Researcher: The target is a NifB/NifX family molybdenum-iron cluster-binding protein from Thermococcus sp.

Target sequence: MRVAVPSDGGFEGNAVPLNKASGIAVAQIGPDGIKEVKVIRPGEDTIGEIGKEGVELLIAPEIPEEVVAKLSSLGIKTLTGVRGRVMDVLSWAMKEAIRAGLSAFAKGTMFMGRGQ

Starting 90-residue minibinder: SNESKRALEELIKEVEKIIEDIKSGKPGVAEKGIKGLNKHKKKVKKLPPEIAELAVIIIEKLKEALKPNPKGALEIAKKLKIQIKMLKNL

Where do they meet?

Modeller: The binder's third and fourth helices lie against a helical stretch of the target, including M94, I98, L102 and F105, and the loop around its P31. Binder E50 and E53 form salt bridges with target K95 and R99. Every structure and binding verdict here is computed, not measured.

Researcher: Does L54F in the binder push affinity up or down?

Modeller: Neither direction, the prediction suggests. In the third helix, phenylalanine keeps leucine's contacts with target I98 and R99 and reaches L102. However, binder I57 loses L102 and E53 loses its salt bridge, perhaps cancelling the gain. The start remains the working design.

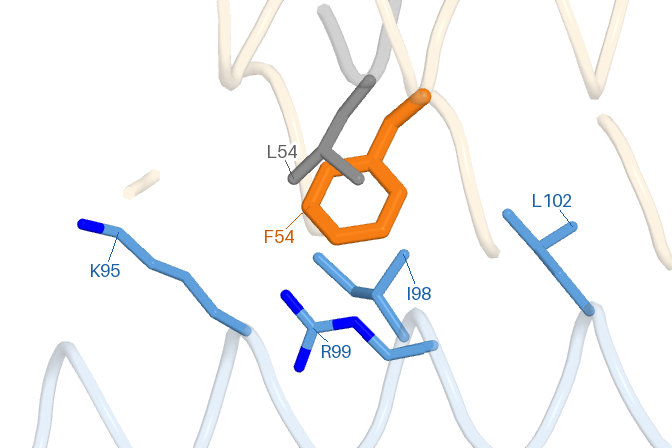
L54F beside target I98, R99 and L102, with the old side chain gray, the new one orange and target residues blue. Dashes in these pictures mark polar contacts in a single prediction; the text counts only contacts that most of the models share.

Researcher: Do I58M and L87D make it a weaker binder?

Modeller: Yes, far weaker in the prediction, so both are dropped. Binder I58 rested on target L102, and L87 on I98; the variant has no reliable placement. A charge against hydrophobic I98 is probably costly, though methionine may contribute.

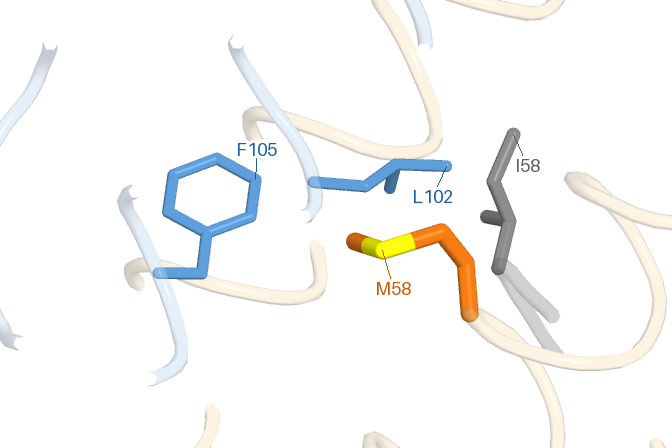
I58M near target L102 and F105, with the variant overlaid on the earlier design's pose.

Researcher: Tell me what N89D does to affinity.

Modeller: It lowers predicted affinity, so asparagine stays. Near the fourth helix's end, N89 hydrogen-bonds to the backbone of target P31 and touches D32. The variant's position is uncertain, but aspartate lacks the amide's hydrogen donor and could repel D32.

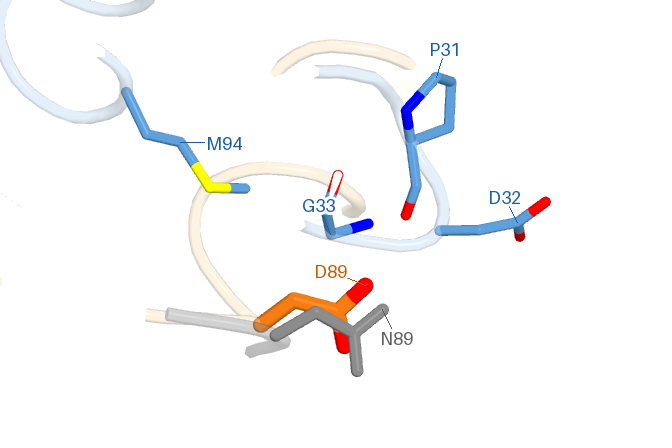
N89D beside target P31, D32 and G33.

Researcher: Do I57Q and I76P reduce binding?

Modeller: No, they increase predicted binding, and both enter the working design. Glutamine keeps isoleucine's contact with target L102. Position 76, previously without a steady contact, now sets a proline ring against target F105. Binder K61 also gains F105 as K79 loses it, and Q83 reaches target G101 and hydrogen-bonds to the I98 backbone. The fourth helix may settle differently, but neither mutation can be credited alone.

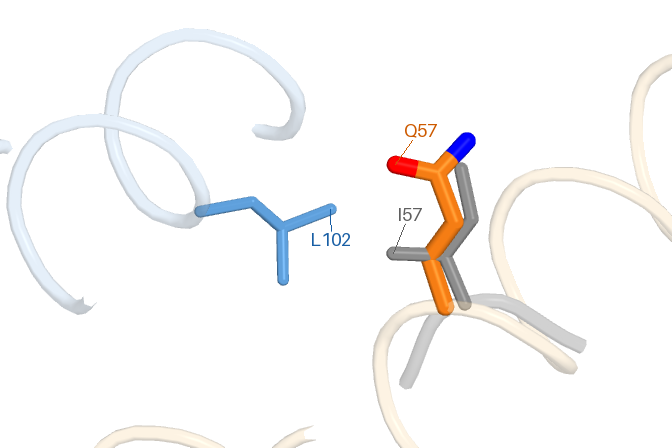
I57Q beside target L102.

Researcher: Suppose I introduce K61A, M86I and L90F. What happens to binding?

Modeller: Predicted binding falls sharply, and none is kept. Binder K61 touched target F105, M86 spanned G30, P31, M94 and I98, and the terminal L90 met S91, M94 and K95. No convincing complex emerges. Shorter side chains at 61 and 86 may sacrifice reach, though the effects cannot be separated.

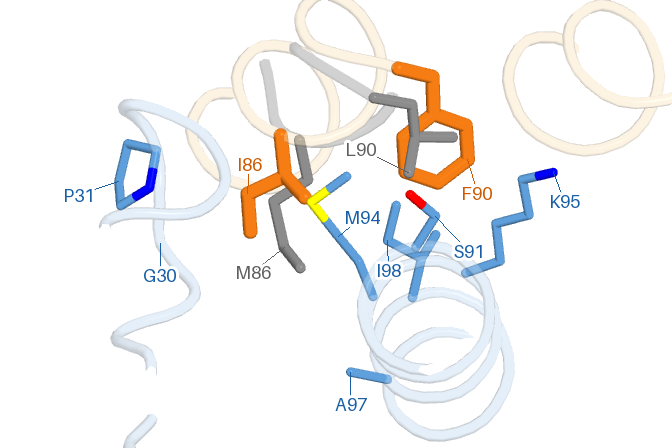
M86I and L90F near target P31, M94, K95 and I98.

Researcher: Classify binding with L54V, A65T and L80N as increased, decreased or unchanged.

Modeller: Greatly decreased, as modelled, so the working design stands. Binder L54 covered target I98 and R99, A65 grazed F105, and L80 lay against that ring. The variant cannot be placed confidently. Shorter valine and polar asparagine plausibly cover this hydrophobic surface less well.

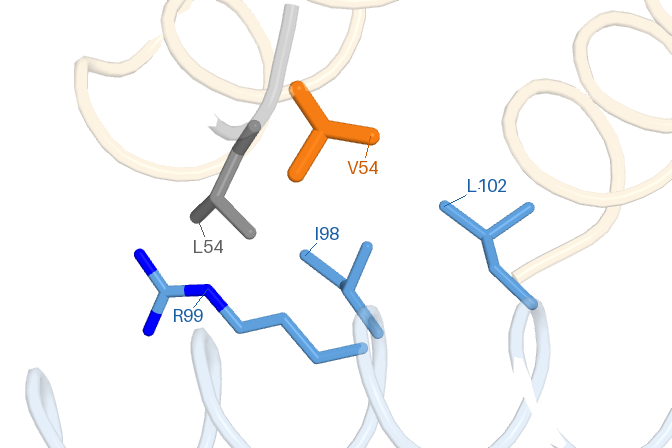
L54V near target I98, R99 and L102.

Researcher: Would Q83Y move affinity up or down?

Modeller: Strongly up, by prediction, and it joins the working design. In the fourth helix, glutamine touched target G101 and hydrogen-bonded to the I98 backbone. Tyrosine trades that bond for packing across I98, G101 and L102. Glycine has no side chain, which probably leaves room for a flat ring. This single mutation wins even though binder L54 loses I98 and M86 loses P31.

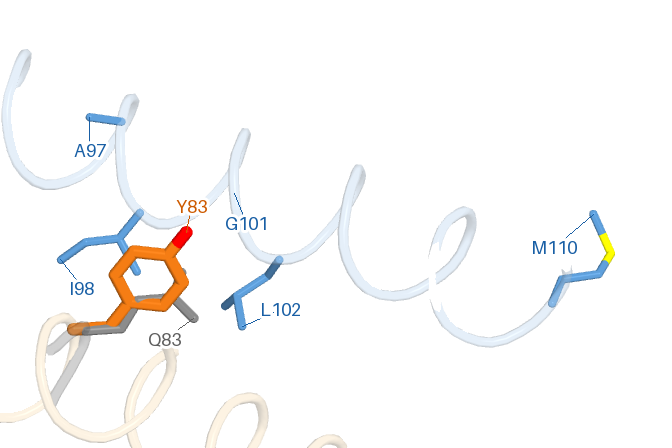
Q83Y beside target I98, G101 and L102.

Researcher: Is the binder weaker with L54E, L80F and K85L?

Modeller: Yes, the modelled binding is much weaker, and all are discarded. Binder E54 gains a salt bridge to target R99 but loses leucine's contact with K95. F80 adds L102 to F105, and L85 touches P31 as lysine did. Although binder I58 and K61 gain contacts, E50 loses its salt bridge, Y83 leaves target G101, and L90 leaves K95. The new contacts apparently cannot repay that disruption.

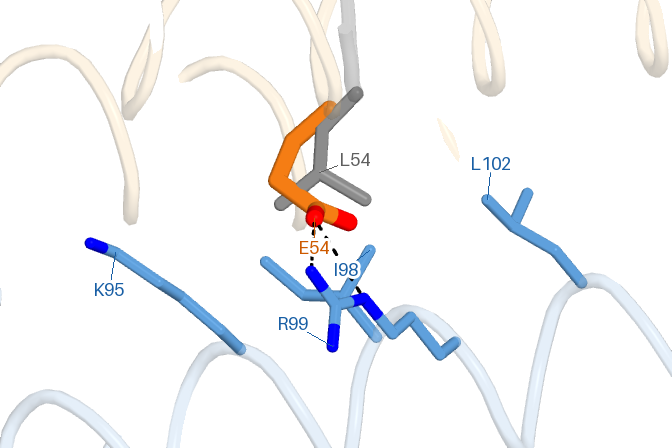
L54E near target K95, I98 and R99.

Researcher: What do E50Q, L54K and L80V do to affinity?

Modeller: They lower predicted affinity steeply and are not retained. No dependable arrangement is found, so the explanation is inference. Q50 removes the charge paired with target K95, K54 puts a positive charge where leucine met K95 and R99, and V80 offers less reach toward F105.

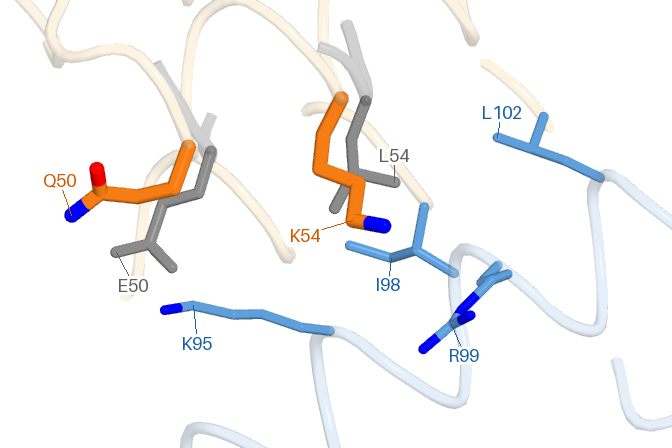
L54K and E50Q near target K95 and R99.

Researcher: Do K45E and L90S reduce binding?

Modeller: No, predicted binding roughly holds, and the working design stays as it is. Position 45, in the second helix, makes no steady contact with either charge. Serine at 90 keeps target M94 but gives up S91 and K95, suggesting that leucine's bulk is dispensable.

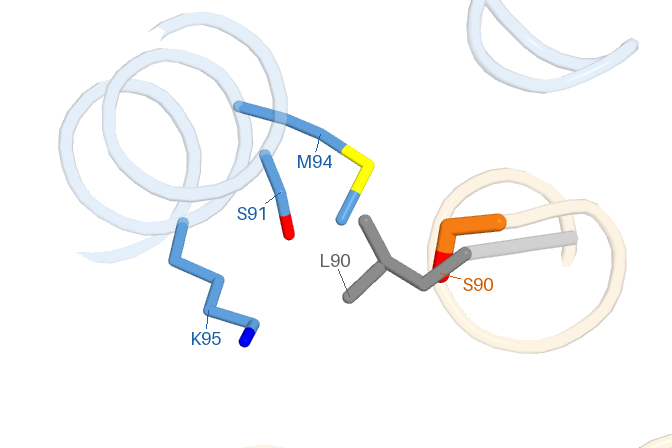
L90S beside target S91, M94 and K95.

Researcher: What happens to binding if I introduce E50D, I84A and L90S?

Modeller: Predicted binding increases, and all three go into the working design. The shorter aspartate preserves the salt bridge to target K95, while position 84 has no steady contact before or after. Serine retains M94 and K95, and its backbone hydrogen-bonds to target S91, which leucine simply touched. Binder M86 regains P31. Since L90S brought no gain alongside K45E, its companions probably matter.

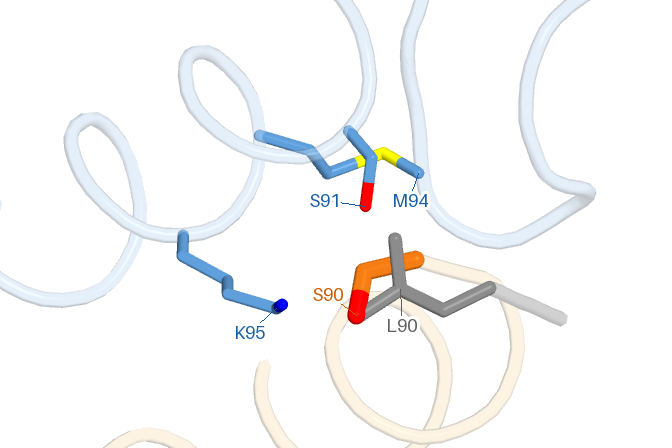
L90S with target S91, M94 and K95.

Researcher: How would you classify the effect of I58Q with K79Q?

Modeller: A large predicted decrease, so neither stays. Binder I58 lay against target L102, and K79 was back on F105; the variant finds no trustworthy fit. Glutamine may be too polar at 58, or miss the contact lysine's long chain makes with the ring.

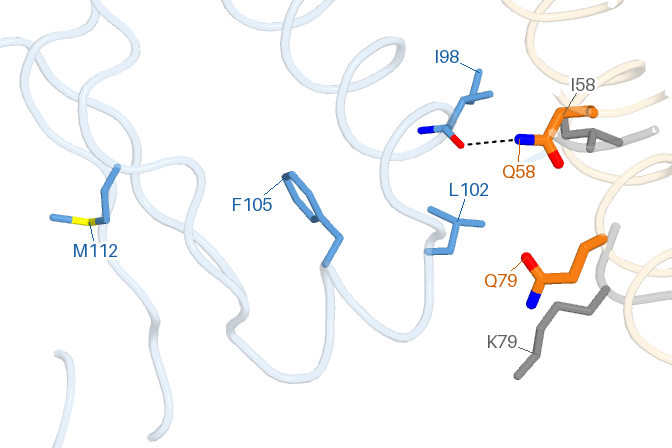
K79Q and I58Q near target L102 and F105.

Researcher: Do D50N, P76L and Y83W push affinity up or down?

Modeller: Down, according to the model, and they are set aside. Neutral N50 loses the salt bridge and only brushes target K95. Leucine at 76 keeps F105, and tryptophan adds F105 to tyrosine's contacts. Binder S90 gains a hydrogen bond to K95, but L80 loses F105 and M86 loses M94. The lost charge or crowding by the larger ring could be responsible.

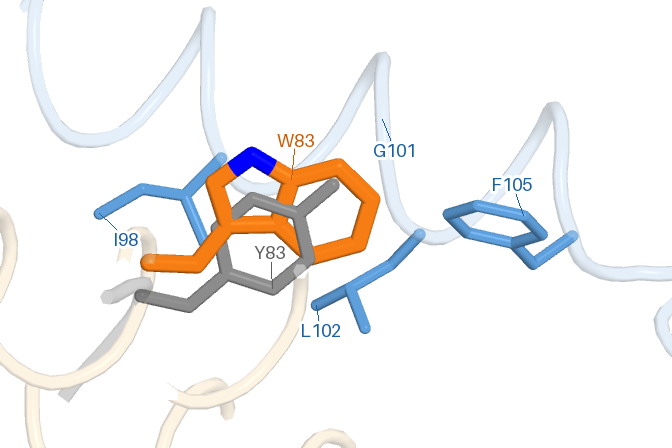
Y83W beside target I98, G101, L102 and F105.

Researcher: Do P76V, M86Q and L87F weaken the binder?

Modeller: Yes, greatly in the prediction, leaving the working design unchanged. Valine only skims target F105. Q86 hydrogen-bonds to the G30 backbone but abandons M94 and I98, and F87 shifts from I98 to K95. Binder K85 leaves P31, and N89 and S90 lose their hydrogen bonds. One new polar bond seems a poor exchange for that hydrophobic coverage.

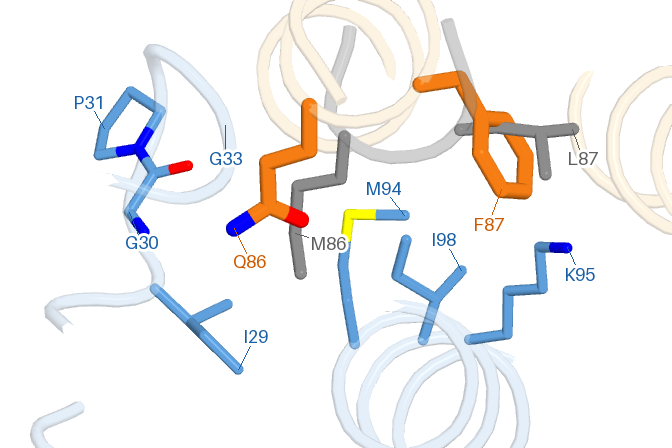
M86Q and L87F near target G30, P31, M94, K95 and I98.

Researcher: Tell me what M86L and S90N do to affinity.

Modeller: They lower the computed affinity greatly, so both are dropped. Leucine touches the same target residues as methionine. Asparagine keeps M94 but loses K95 and the backbone bond to S91. These contacts hardly explain so large a drop; methionine's flexibility may allow a closer fit.

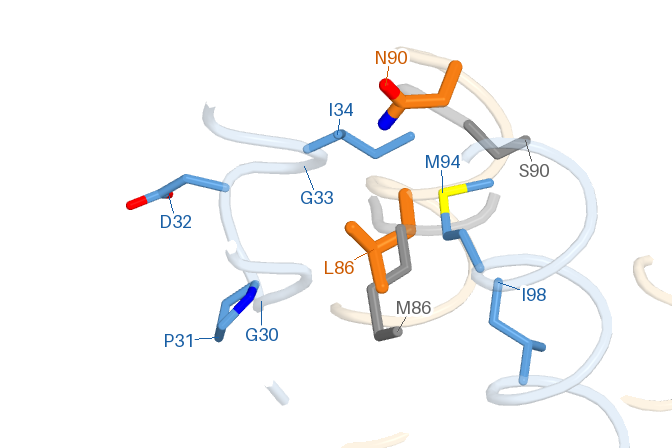
M86L and S90N near target G30, P31, M94 and I98.

Researcher: Do I51Q, L54Y and Y83F reduce binding?

Modeller: Yes, predicted binding is greatly reduced, and none carries forward. Position 51 loses its faint contact with target K95. Y54 swaps K95 for L102, and binder E53 loses its salt bridge to R99, as it did with L54F. F83 keeps G101 and L102 but loses I98. Tyrosine's hydroxyl might help seat the ring, but this variant cannot isolate that.

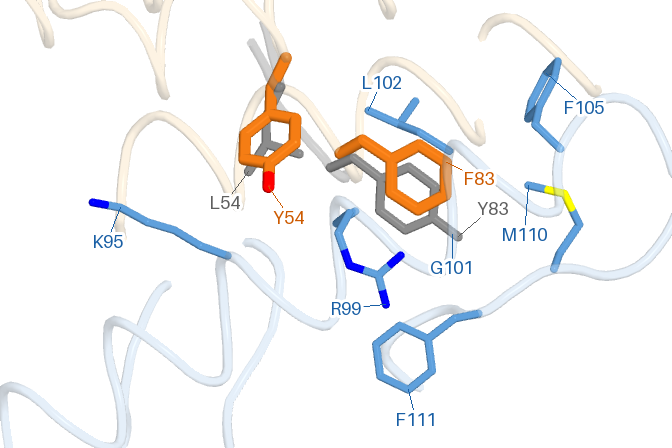
L54Y and Y83F near target K95, R99, G101 and L102.

Researcher: Suppose I introduce D50E and S90L. What happens to binding?

Modeller: Predicted binding decreases, so D50 and S90 remain. Glutamate still pairs with target K95, while leucine touches S91, M94 and K95 without the backbone hydrogen bond. Because binder A84 is still present, this reversal suggests that the earlier gain depends on position 50, position 90 or both.

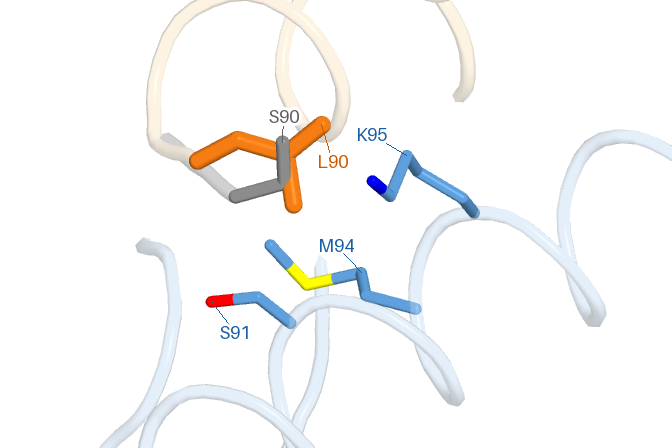
S90L beside target S91, M94 and K95.

Researcher: Which design comes out best?

Modeller: The one carrying E50D, I57Q, I76P, Q83Y, I84A and L90S. It has a confidently modelled interface and is predicted to bind far better than the start.

Final sequence: SNESKRALEELIKEVEKIIEDIKSGKPGVAEKGIKGLNKHKKKVKKLPPDIAELAVQIIEKLKEALKPNPKGALEPAKKLKIYAKMLKNS

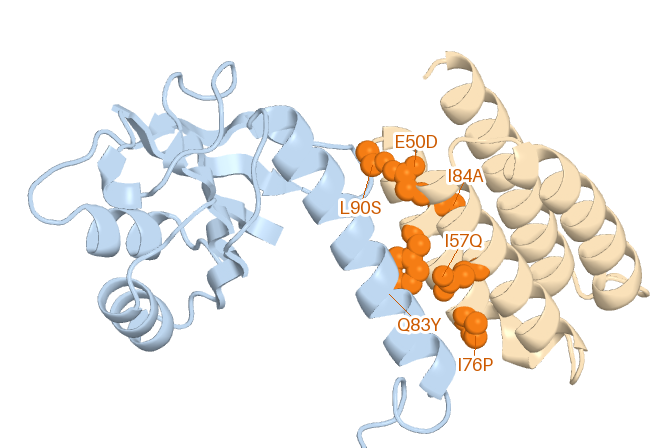
The final complex, with the target pale blue, the binder pale orange and side chains differing from the start as orange spheres.

Researcher: What does this target want from a binder?

Modeller: The predictions favor hydrophobic coverage of its helix, most clearly through binder Y83 over target I98, G101 and L102. Around that, binder L54 and L87 cover I98, I58 and Q57 meet L102, and P76, L80, K61 and K79 gather around F105. Flexible binder M86 links the target's helix to its P31 loop.

At the edges, they favor binder acids D50 and E53 facing target K95 and R99, a neutral amide at 89 for the P31 backbone, and small S90 together with D50.

They argue against an acid at 89 near target D32, and an aromatic at 54 brings no gain. Variants that neutralize position 50, replace M86, or put polar or charged side chains at 54, 58, 80 or 87 also fare worse in the predictions, though those warnings rest on combined mutations.